Nanobody edits against a Sel1 repeat family protein

The target is a Sel1 repeat family protein from Hyphomicrobiales, possibly a single domain of it.

Target sequence: MIRSATLPRPAVEKGTSAEMLFHLGMMYRLGREVERNYVTAHKWFNIAALKGSHEARRCRCEISREMTAPEIAEAQRQARDWISLH

Starting nanobody, numbered sequentially along the chain: EVQLAESGGGLVEPGGSLRLSCAASGRIDGLVYVGWGRQAPGKQRELVATIFSKGNILYVDSVKGRFTISRDNAKNTVYLQMNSLKPEDTAVYYCNANRRIGPGTYEYSWGQGTQVTVSS

Backbone model:
């Protein structure tokens, strides 16, 4: 696992984790802070949406229209892997 | 918009330390996070560390335990303390910020970059 799976442990803070993950997804979607990567962005939007982020659910839908089915499947697999470790 | 002024870069020997500063000014209401990224020649951009206004902190694996991000709200300044520096830390370091300016609407800003070189 190469990703920032080393994100500071989700301290559980009420929805703060979902907001943090949403913004991490946006970093990879926009490519301003890091190199753009829609697979990674989709992964973080998946996890943030599961944790209650409405913005992440919407953004996941938006970028999915620009992704291939294999890319989406890979993002979903990476999200499941991250969730199983955290 | 947010104005970001970086300082603290330089040349340092392996094992040394540097402290980067990022002073934020201008429209700083609604800040969501301030952080640091870096890009070495021929390499992709890499997230380094981010501090959220609510206090959460994010580090990339390669710097965890060696770098510490912190914030001084009185000065509107975010710091990156870089210890145990390695040649692979050589890069241009960019401060970045995200400000919420409306429902679902964000403003992203970054500084000009400051060079960090770790070499004998």
């Amino acid at each position: 696992m190469i990703r920032s799976a080393t994100l500071p442990r989700p301290a559980v803070e009420k929805g703060t984790s979902a907001e943090m993950l949403f913004h991490l997804g946006m970093m990879y979607r926009l490519g301003r802070e890091v190199e753009r990567n829609y697979v990674t962005a989709h992964k973080w939007f998946n996890i943030a949406a599961l944790k209650g982020s409405h913005e992440a659910r919407r953004c996941r839908c938006e970028i999915s229209r620009e992704m291939t089915a294999p890319e989406i499947a890979e993002a979903q697999r990476q999200a499941r892997d991250w969730i199983s470790l955290h | 918009e947010v104005q970001l002024a970086e300082s603290g870069g330089g040349l340092v020997e392996p094992g040394g330390s540097l402290r980067l500063s990022c002073a934020a000014s201008g429209r700083i209401d609604g800040l969501v996070y301030v952080g640091w990224g870096r890009q070495a020649p021929g390499k992709q951009r890499e997230l380094v560390a981010t501090i959220f206004s609510k206090g959460n902190i994010l580090y990339v694996d390669s710097v965890k335990g060696r770098f510490t991000i912190s914030r001084d709200n009185a000065k509107n300044t975010v710091y990156l303390q870089m210890n145990s520096l390695k040649p692979e830390d050589t890069a241009v370091y960019y401060c970045n910020a995200n400000r919420r300016i409306g429902p679902g609407t964000y403003e992203y800003s970054w500084g000009q970059g400051t060079q960090v070189t770790v070499s004998s």

All structures and binding outcomes below are computational predictions, and none was measured.

1. The first edit changed the binder's tyrosine 108 to valine in CDR3, where the ring lay against target Leu30 and Arg32. The variant was predicted to bind more weakly than the starting design, which remained the current lead. Valine kept Arg32 but was probably too short to reach Leu30, and binder Arg45 and Asn98 lost hydrogen bonds to the target.

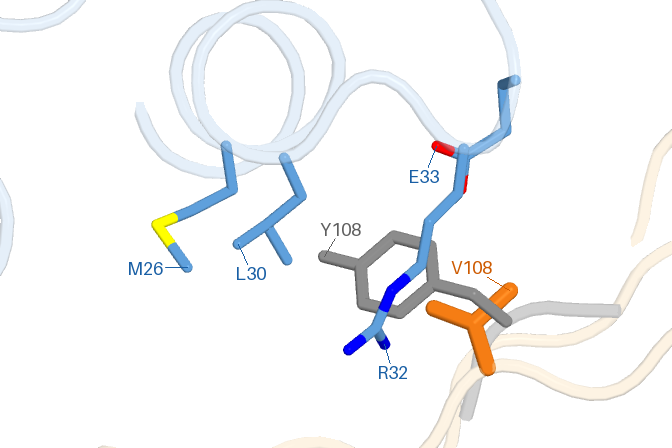
Tyrosine 108 to valine near target Leu30 and Arg32, with the old side chain gray, the new one orange and target residues blue. Here and below, any dashes link polar atoms that lie close in one sampled model; a bond that most other predictions lack is treated as absent in the text.

2. Next came leucine 58 to isoleucine, at a CDR2 position that only grazed target Leu24. The modelled interface deteriorated. Isoleucine rested against target Met20 and Leu24, so the added contact does not explain the result.

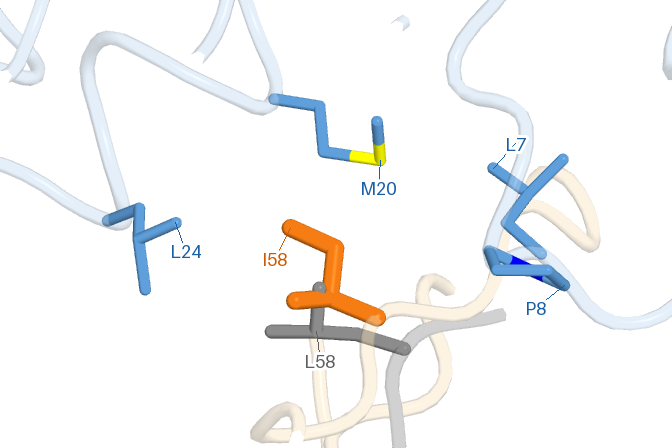
Leucine 58 to isoleucine near target Met20 and Leu24.

3. Changing phenylalanine 52 to leucine replaced a CDR2 ring that touched target Met20 and His23. This variant was expected to be a weaker binder. Leucine retained only Met20, although binder Leu58 and Lys64 gained contacts elsewhere. The shorter, branched side chain may have filled this site less well.

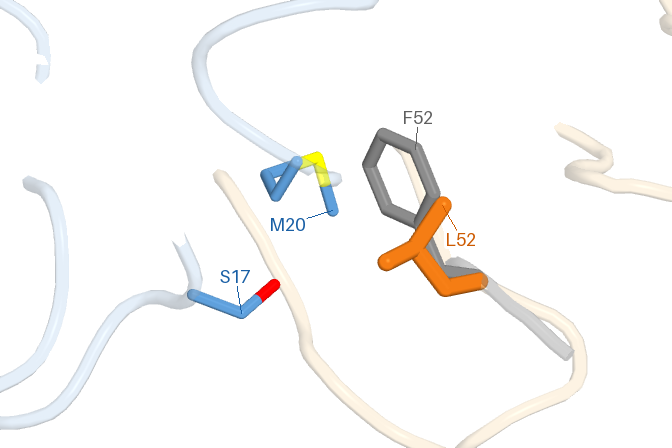
Phenylalanine 52 to leucine near target Ser17 and Met20, with the old binder laid onto the new pose.

4. Glycine 104 to histidine added a side chain where CDR3 just brushed target Glu55 and Arg58. Predicted binding was about the same, and the edit was not kept. Histidine hydrogen-bonded to Arg58, but such a bond at the rim may barely repay the cost of displacing water.

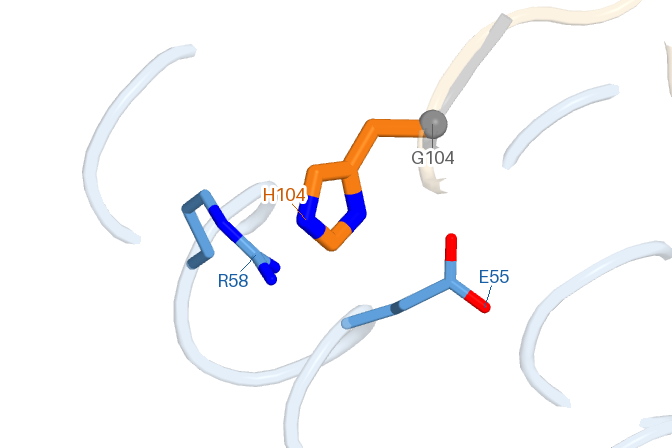
Glycine 104 to histidine near target Glu55 and Arg58, with the old binder laid onto the new pose.

5. Asparagine 98 to leucine altered a CDR3 residue that hydrogen-bonded to target His23. The edit was predicted to destabilize the complex. Leucine touched His23 but could not supply that bond, a likely reason for the decline. Binder Thr50 gained contact with target Met27, while binder Arg45 lost its bond to the backbone of target Gly31.

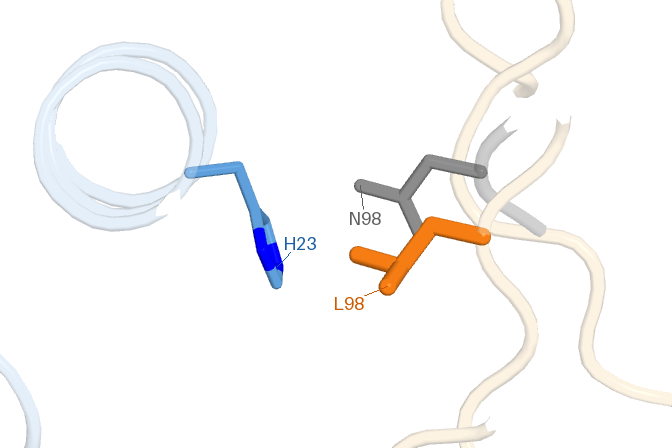
Asparagine 98 to leucine beside target His23.

6. Tyrosine 106 to histidine replaced a CDR3 ring that leaned on target Phe22 and His23 and hydrogen-bonded to Glu55. The variant was inferior by the score. Histidine made only glancing contact with His23, and binder Asn98 lost its bond to that residue. The smaller, more polar ring probably covered this helical surface poorly.

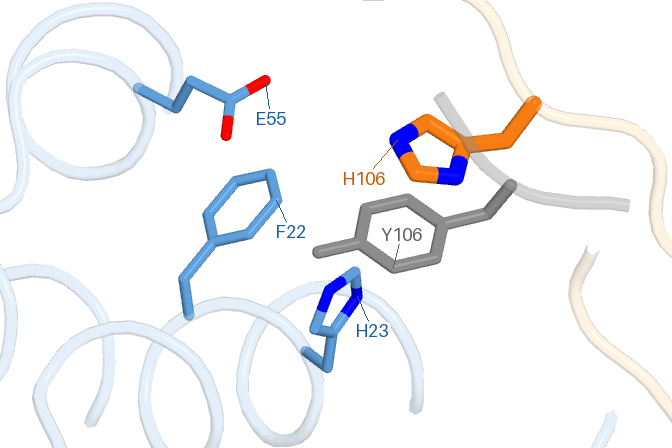
Tyrosine 106 to histidine near target Phe22, His23 and Glu55.

7. Tyrosine 108 to isoleucine revisited the ring lying on target Leu30 and Arg32. Binding was predicted to be weaker. Isoleucine touched target Arg32 and Glu33, and binder Trp110 reached Arg32, but the Leu30 contact and the bond from binder Arg45 to target Gly31 disappeared. As with valine, hydrophobicity apparently could not replace the ring's reach.

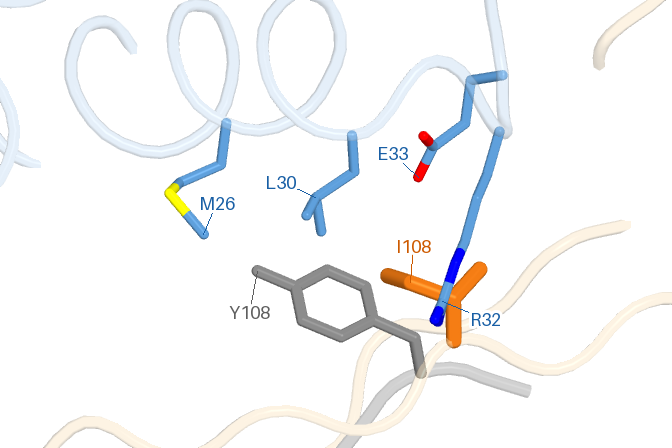
Tyrosine 108 to isoleucine near target Leu30, Arg32 and Glu33.

8. Asparagine 98 to tyrosine put an aromatic ring in place of the amide bonded to target His23. The modelled interface deteriorated sharply. No reliable binding arrangement emerged, so the new contacts are unknown, but the ring may have been too bulky for a site suited to a small polar group.

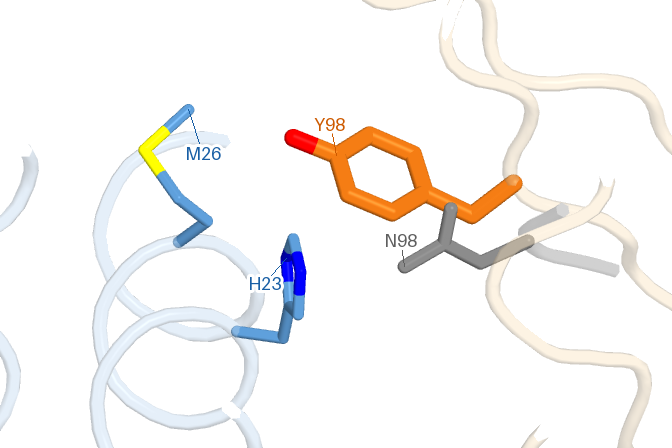
Asparagine 98 to tyrosine near target His23 and Met26.

9. Lysine 54 to asparagine removed a CDR2 charge that formed a salt bridge with target Glu19. The variant was predicted to bind more tightly and became the current lead. Asn54 had no persistent target contact. However, binder Asp61 now hydrogen-bonded to the backbone of target Arg9, while binder Ser62 and Trp110 met target Pro8 and Arg32, respectively. Releasing the salt bridge may have let the nanobody settle differently.

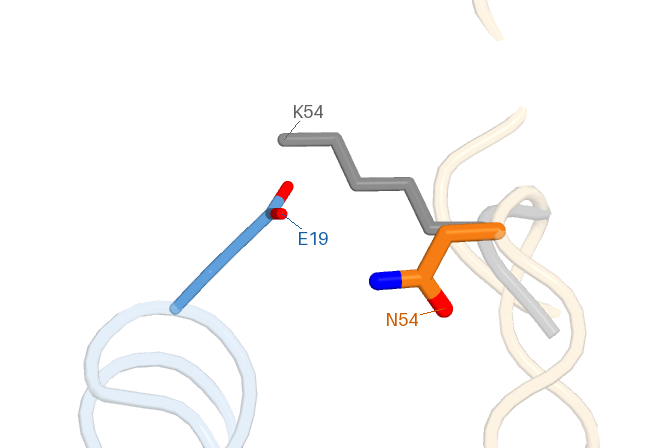
Lysine 54 to asparagine near target Glu19, with the old binder laid onto the new pose.

10. Tyrosine 108 to serine exchanged the ring on target Leu30 and Arg32 for a small polar side chain. The variant was expected to be a far weaker binder than the current lead. Its placement on the target was uncertain, but serine presumably supplied even less packing surface than valine or isoleucine.

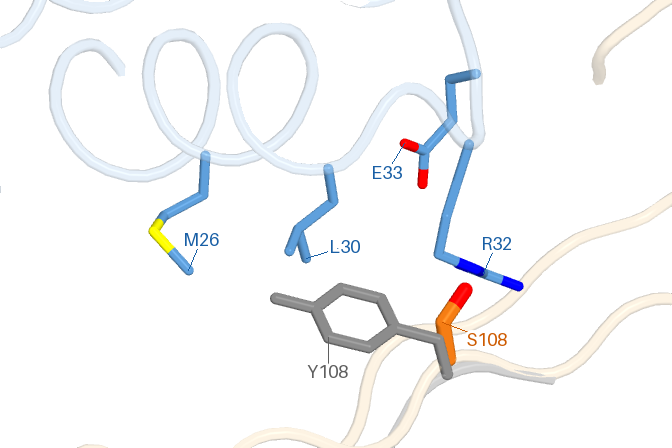
Tyrosine 108 to serine near target Leu30 and Arg32, with the variant laid onto the earlier design's pose.

11. Valine 32 to alanine shortened a CDR1 side chain resting on target His23. The edit was predicted to destabilize the complex. Alanine scarcely reached His23, and binder Asn98 and Asp61 lost their hydrogen bonds to target His23 and Arg9, respectively. Valine's bulk probably helped seat the histidine.

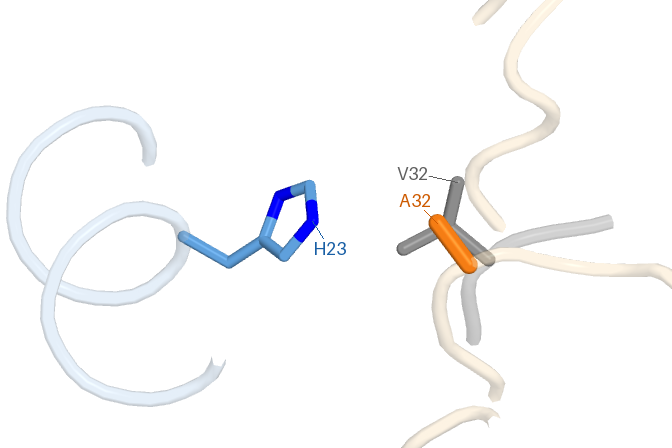
Valine 32 to alanine beside target His23.

12. Valine 32 to leucine instead lengthened the side chain facing target His23. Predicted binding was much weaker. Leucine still touched His23, but binder Phe52 no longer did, and binder Leu58 and Val60 lost target Pro10 and Arg9, respectively. Together with alanine, this suggested a snug site that fits valine's size.

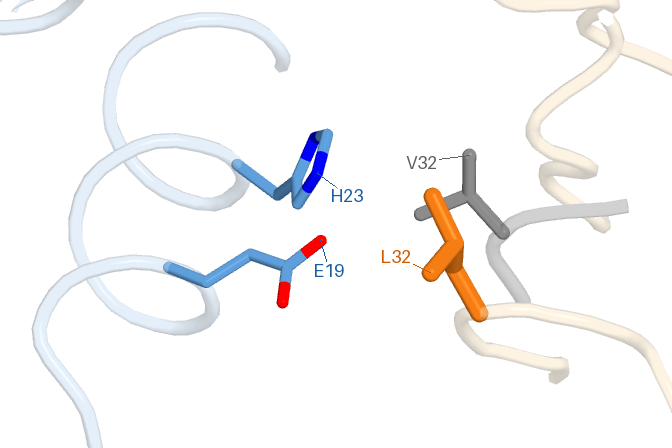
Valine 32 to leucine near target Glu19 and His23.

13. Asparagine 56 to glutamate changed a CDR2 residue that touched target Met20 in the current lead. The modelled interface improved greatly, and this variant became the current lead. Glutamate kept Met20, nestled against target Ser17, and hydrogen-bonded to both that serine's side chain and its backbone. Its longer reach and carboxylate probably suited these donors just before the helix. Elsewhere, binder Leu47 gained target Val34, and binder Gln44 lost target Glu35.

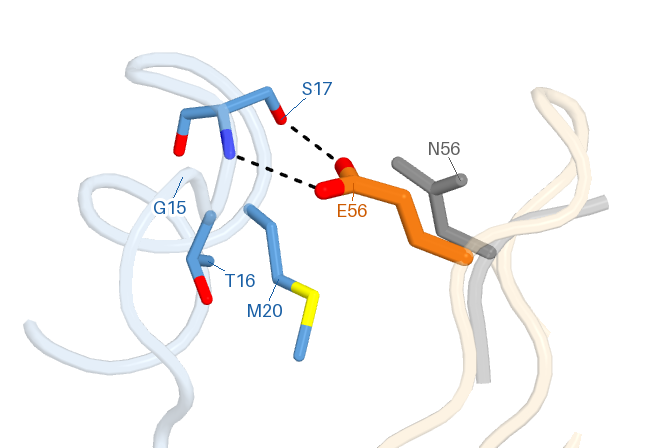
Asparagine 56 to glutamate near target Thr16, Ser17 and Met20.

14. Tyrosine 106 to phenylalanine removed the hydroxyl from the residue that covered target Phe22 and His23 and bonded to Glu55. The variant was comparable by the score and was not adopted. Phenylalanine preserved the packing without the hydrogen bond. Set beside the histidine variant, this implied that the large hydrophobic ring mattered more than the hydroxyl.

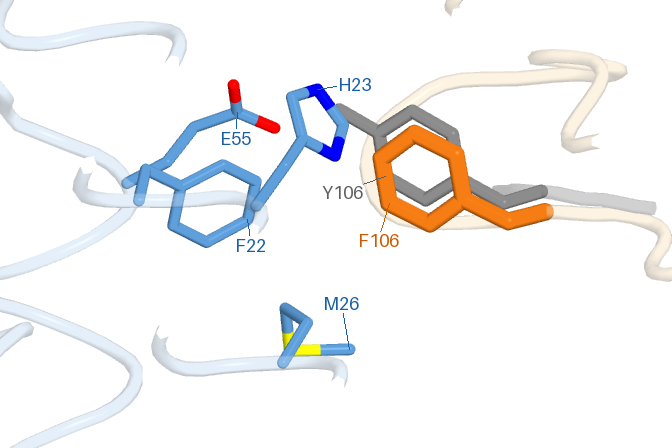
Tyrosine 106 to phenylalanine near target Phe22, His23 and Glu55.

15. Phenylalanine 52 to methionine put a flexible chain in place of the ring on target Met20 and His23. Predicted binding changed little, so the current lead stood. Methionine touched target Glu19 and Met20, binder Gln44 bonded to target Glu35, and binder Leu47 lost target Glu33 and Val34. The His23 contact was thus apparently dispensable here, perhaps because methionine could find other packing that leucine could not.

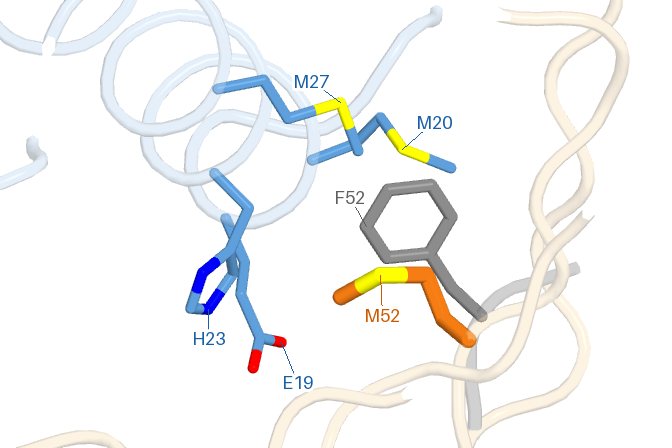
Phenylalanine 52 to methionine near target Glu19, Met20 and His23.

16. Phenylalanine 52 to tyrosine added a hydroxyl to the same ring on target Met20 and His23. The variant was expected to be a weaker binder. Tyrosine retained only Met20, as leucine had. Binder Gln44 and Arg45 gained contacts, while binder Leu47 lost target Glu33. The hydroxyl may have fitted poorly in largely nonpolar surroundings.

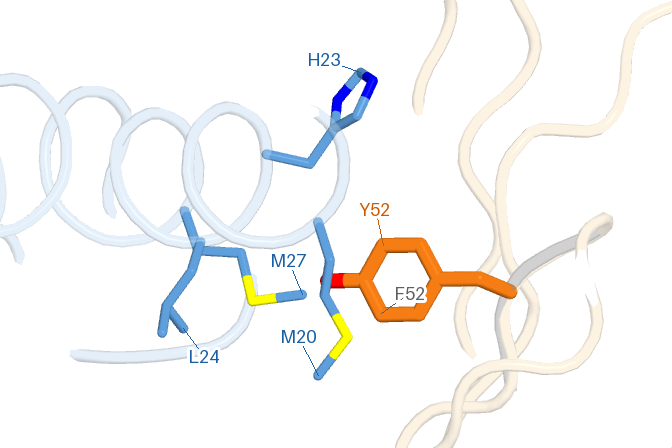
Phenylalanine 52 to tyrosine near target Met20, His23, Leu24 and Met27.

17. Tyrosine 59 to methionine changed a CDR2 residue whose backbone hydrogen-bonded to that of target Ala11. Modelled binding was essentially unchanged, and tyrosine stayed. The bond persisted, and binder Leu58 gained contact with target Met27. The side chain probably mattered little because the main chain made the interaction.

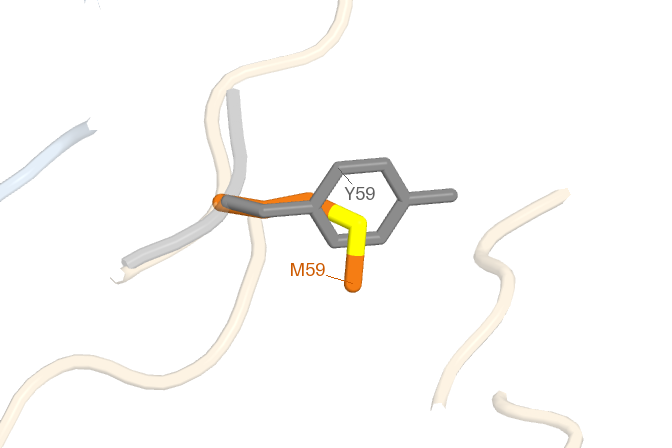
Tyrosine 59 to methionine, with no target residue close enough to be drawn.

The best design overall was variant 13, carrying lysine 54 to asparagine and asparagine 56 to glutamate. It was predicted to bind far more tightly than the starting nanobody, with a confidently modelled interface.

Final sequence: EVQLAESGGGLVEPGGSLRLSCAASGRIDGLVYVGWGRQAPGKQRELVATIFSNGEILYVDSVKGRFTISRDNAKNTVYLQMNSLKPEDTAVYYCNANRRIGPGTYEYSWGQGTQVTVSS

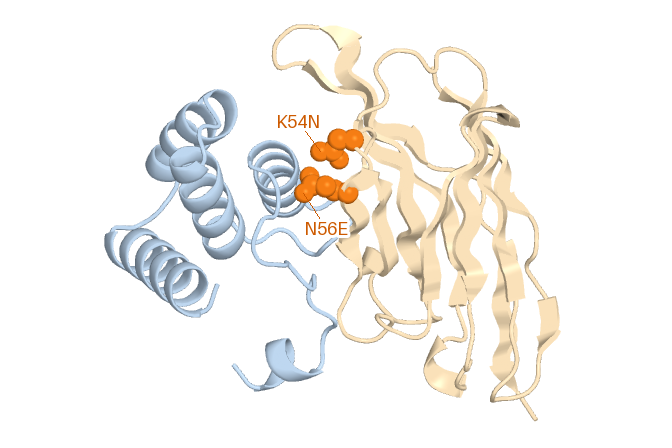
The final complex, with the target pale blue, the binder pale orange and the side chains that differ from the start shown as orange spheres.

The predictions favored a close fit around target His23: valine at binder position 32, a small hydrogen-bonding asparagine at 98, tyrosine or phenylalanine at 106, and phenylalanine or methionine at 52. They also favored tyrosine at binder position 108 across target Leu30 and Arg32, glutamate at 56 to engage target Ser17, and asparagine over lysine at 54.

In the final model, binder Tyr33 and Leu47 also gripped target Met27 and Glu33, while binder residues 58 to 62 ran along the target's Pro8 to Ala11 loop, partly through backbone hydrogen bonds. Of these, only 58 and 59 were edited: leucine was preferred to isoleucine at 58, and 59 tolerated methionine.

The predictions argued against shrinking the rings at binder positions 106 and 108, resizing Val32, putting larger hydrophobic residues at 98, and using leucine or tyrosine at 52. An added contact or salt bridge was not enough by itself to improve modelled binding.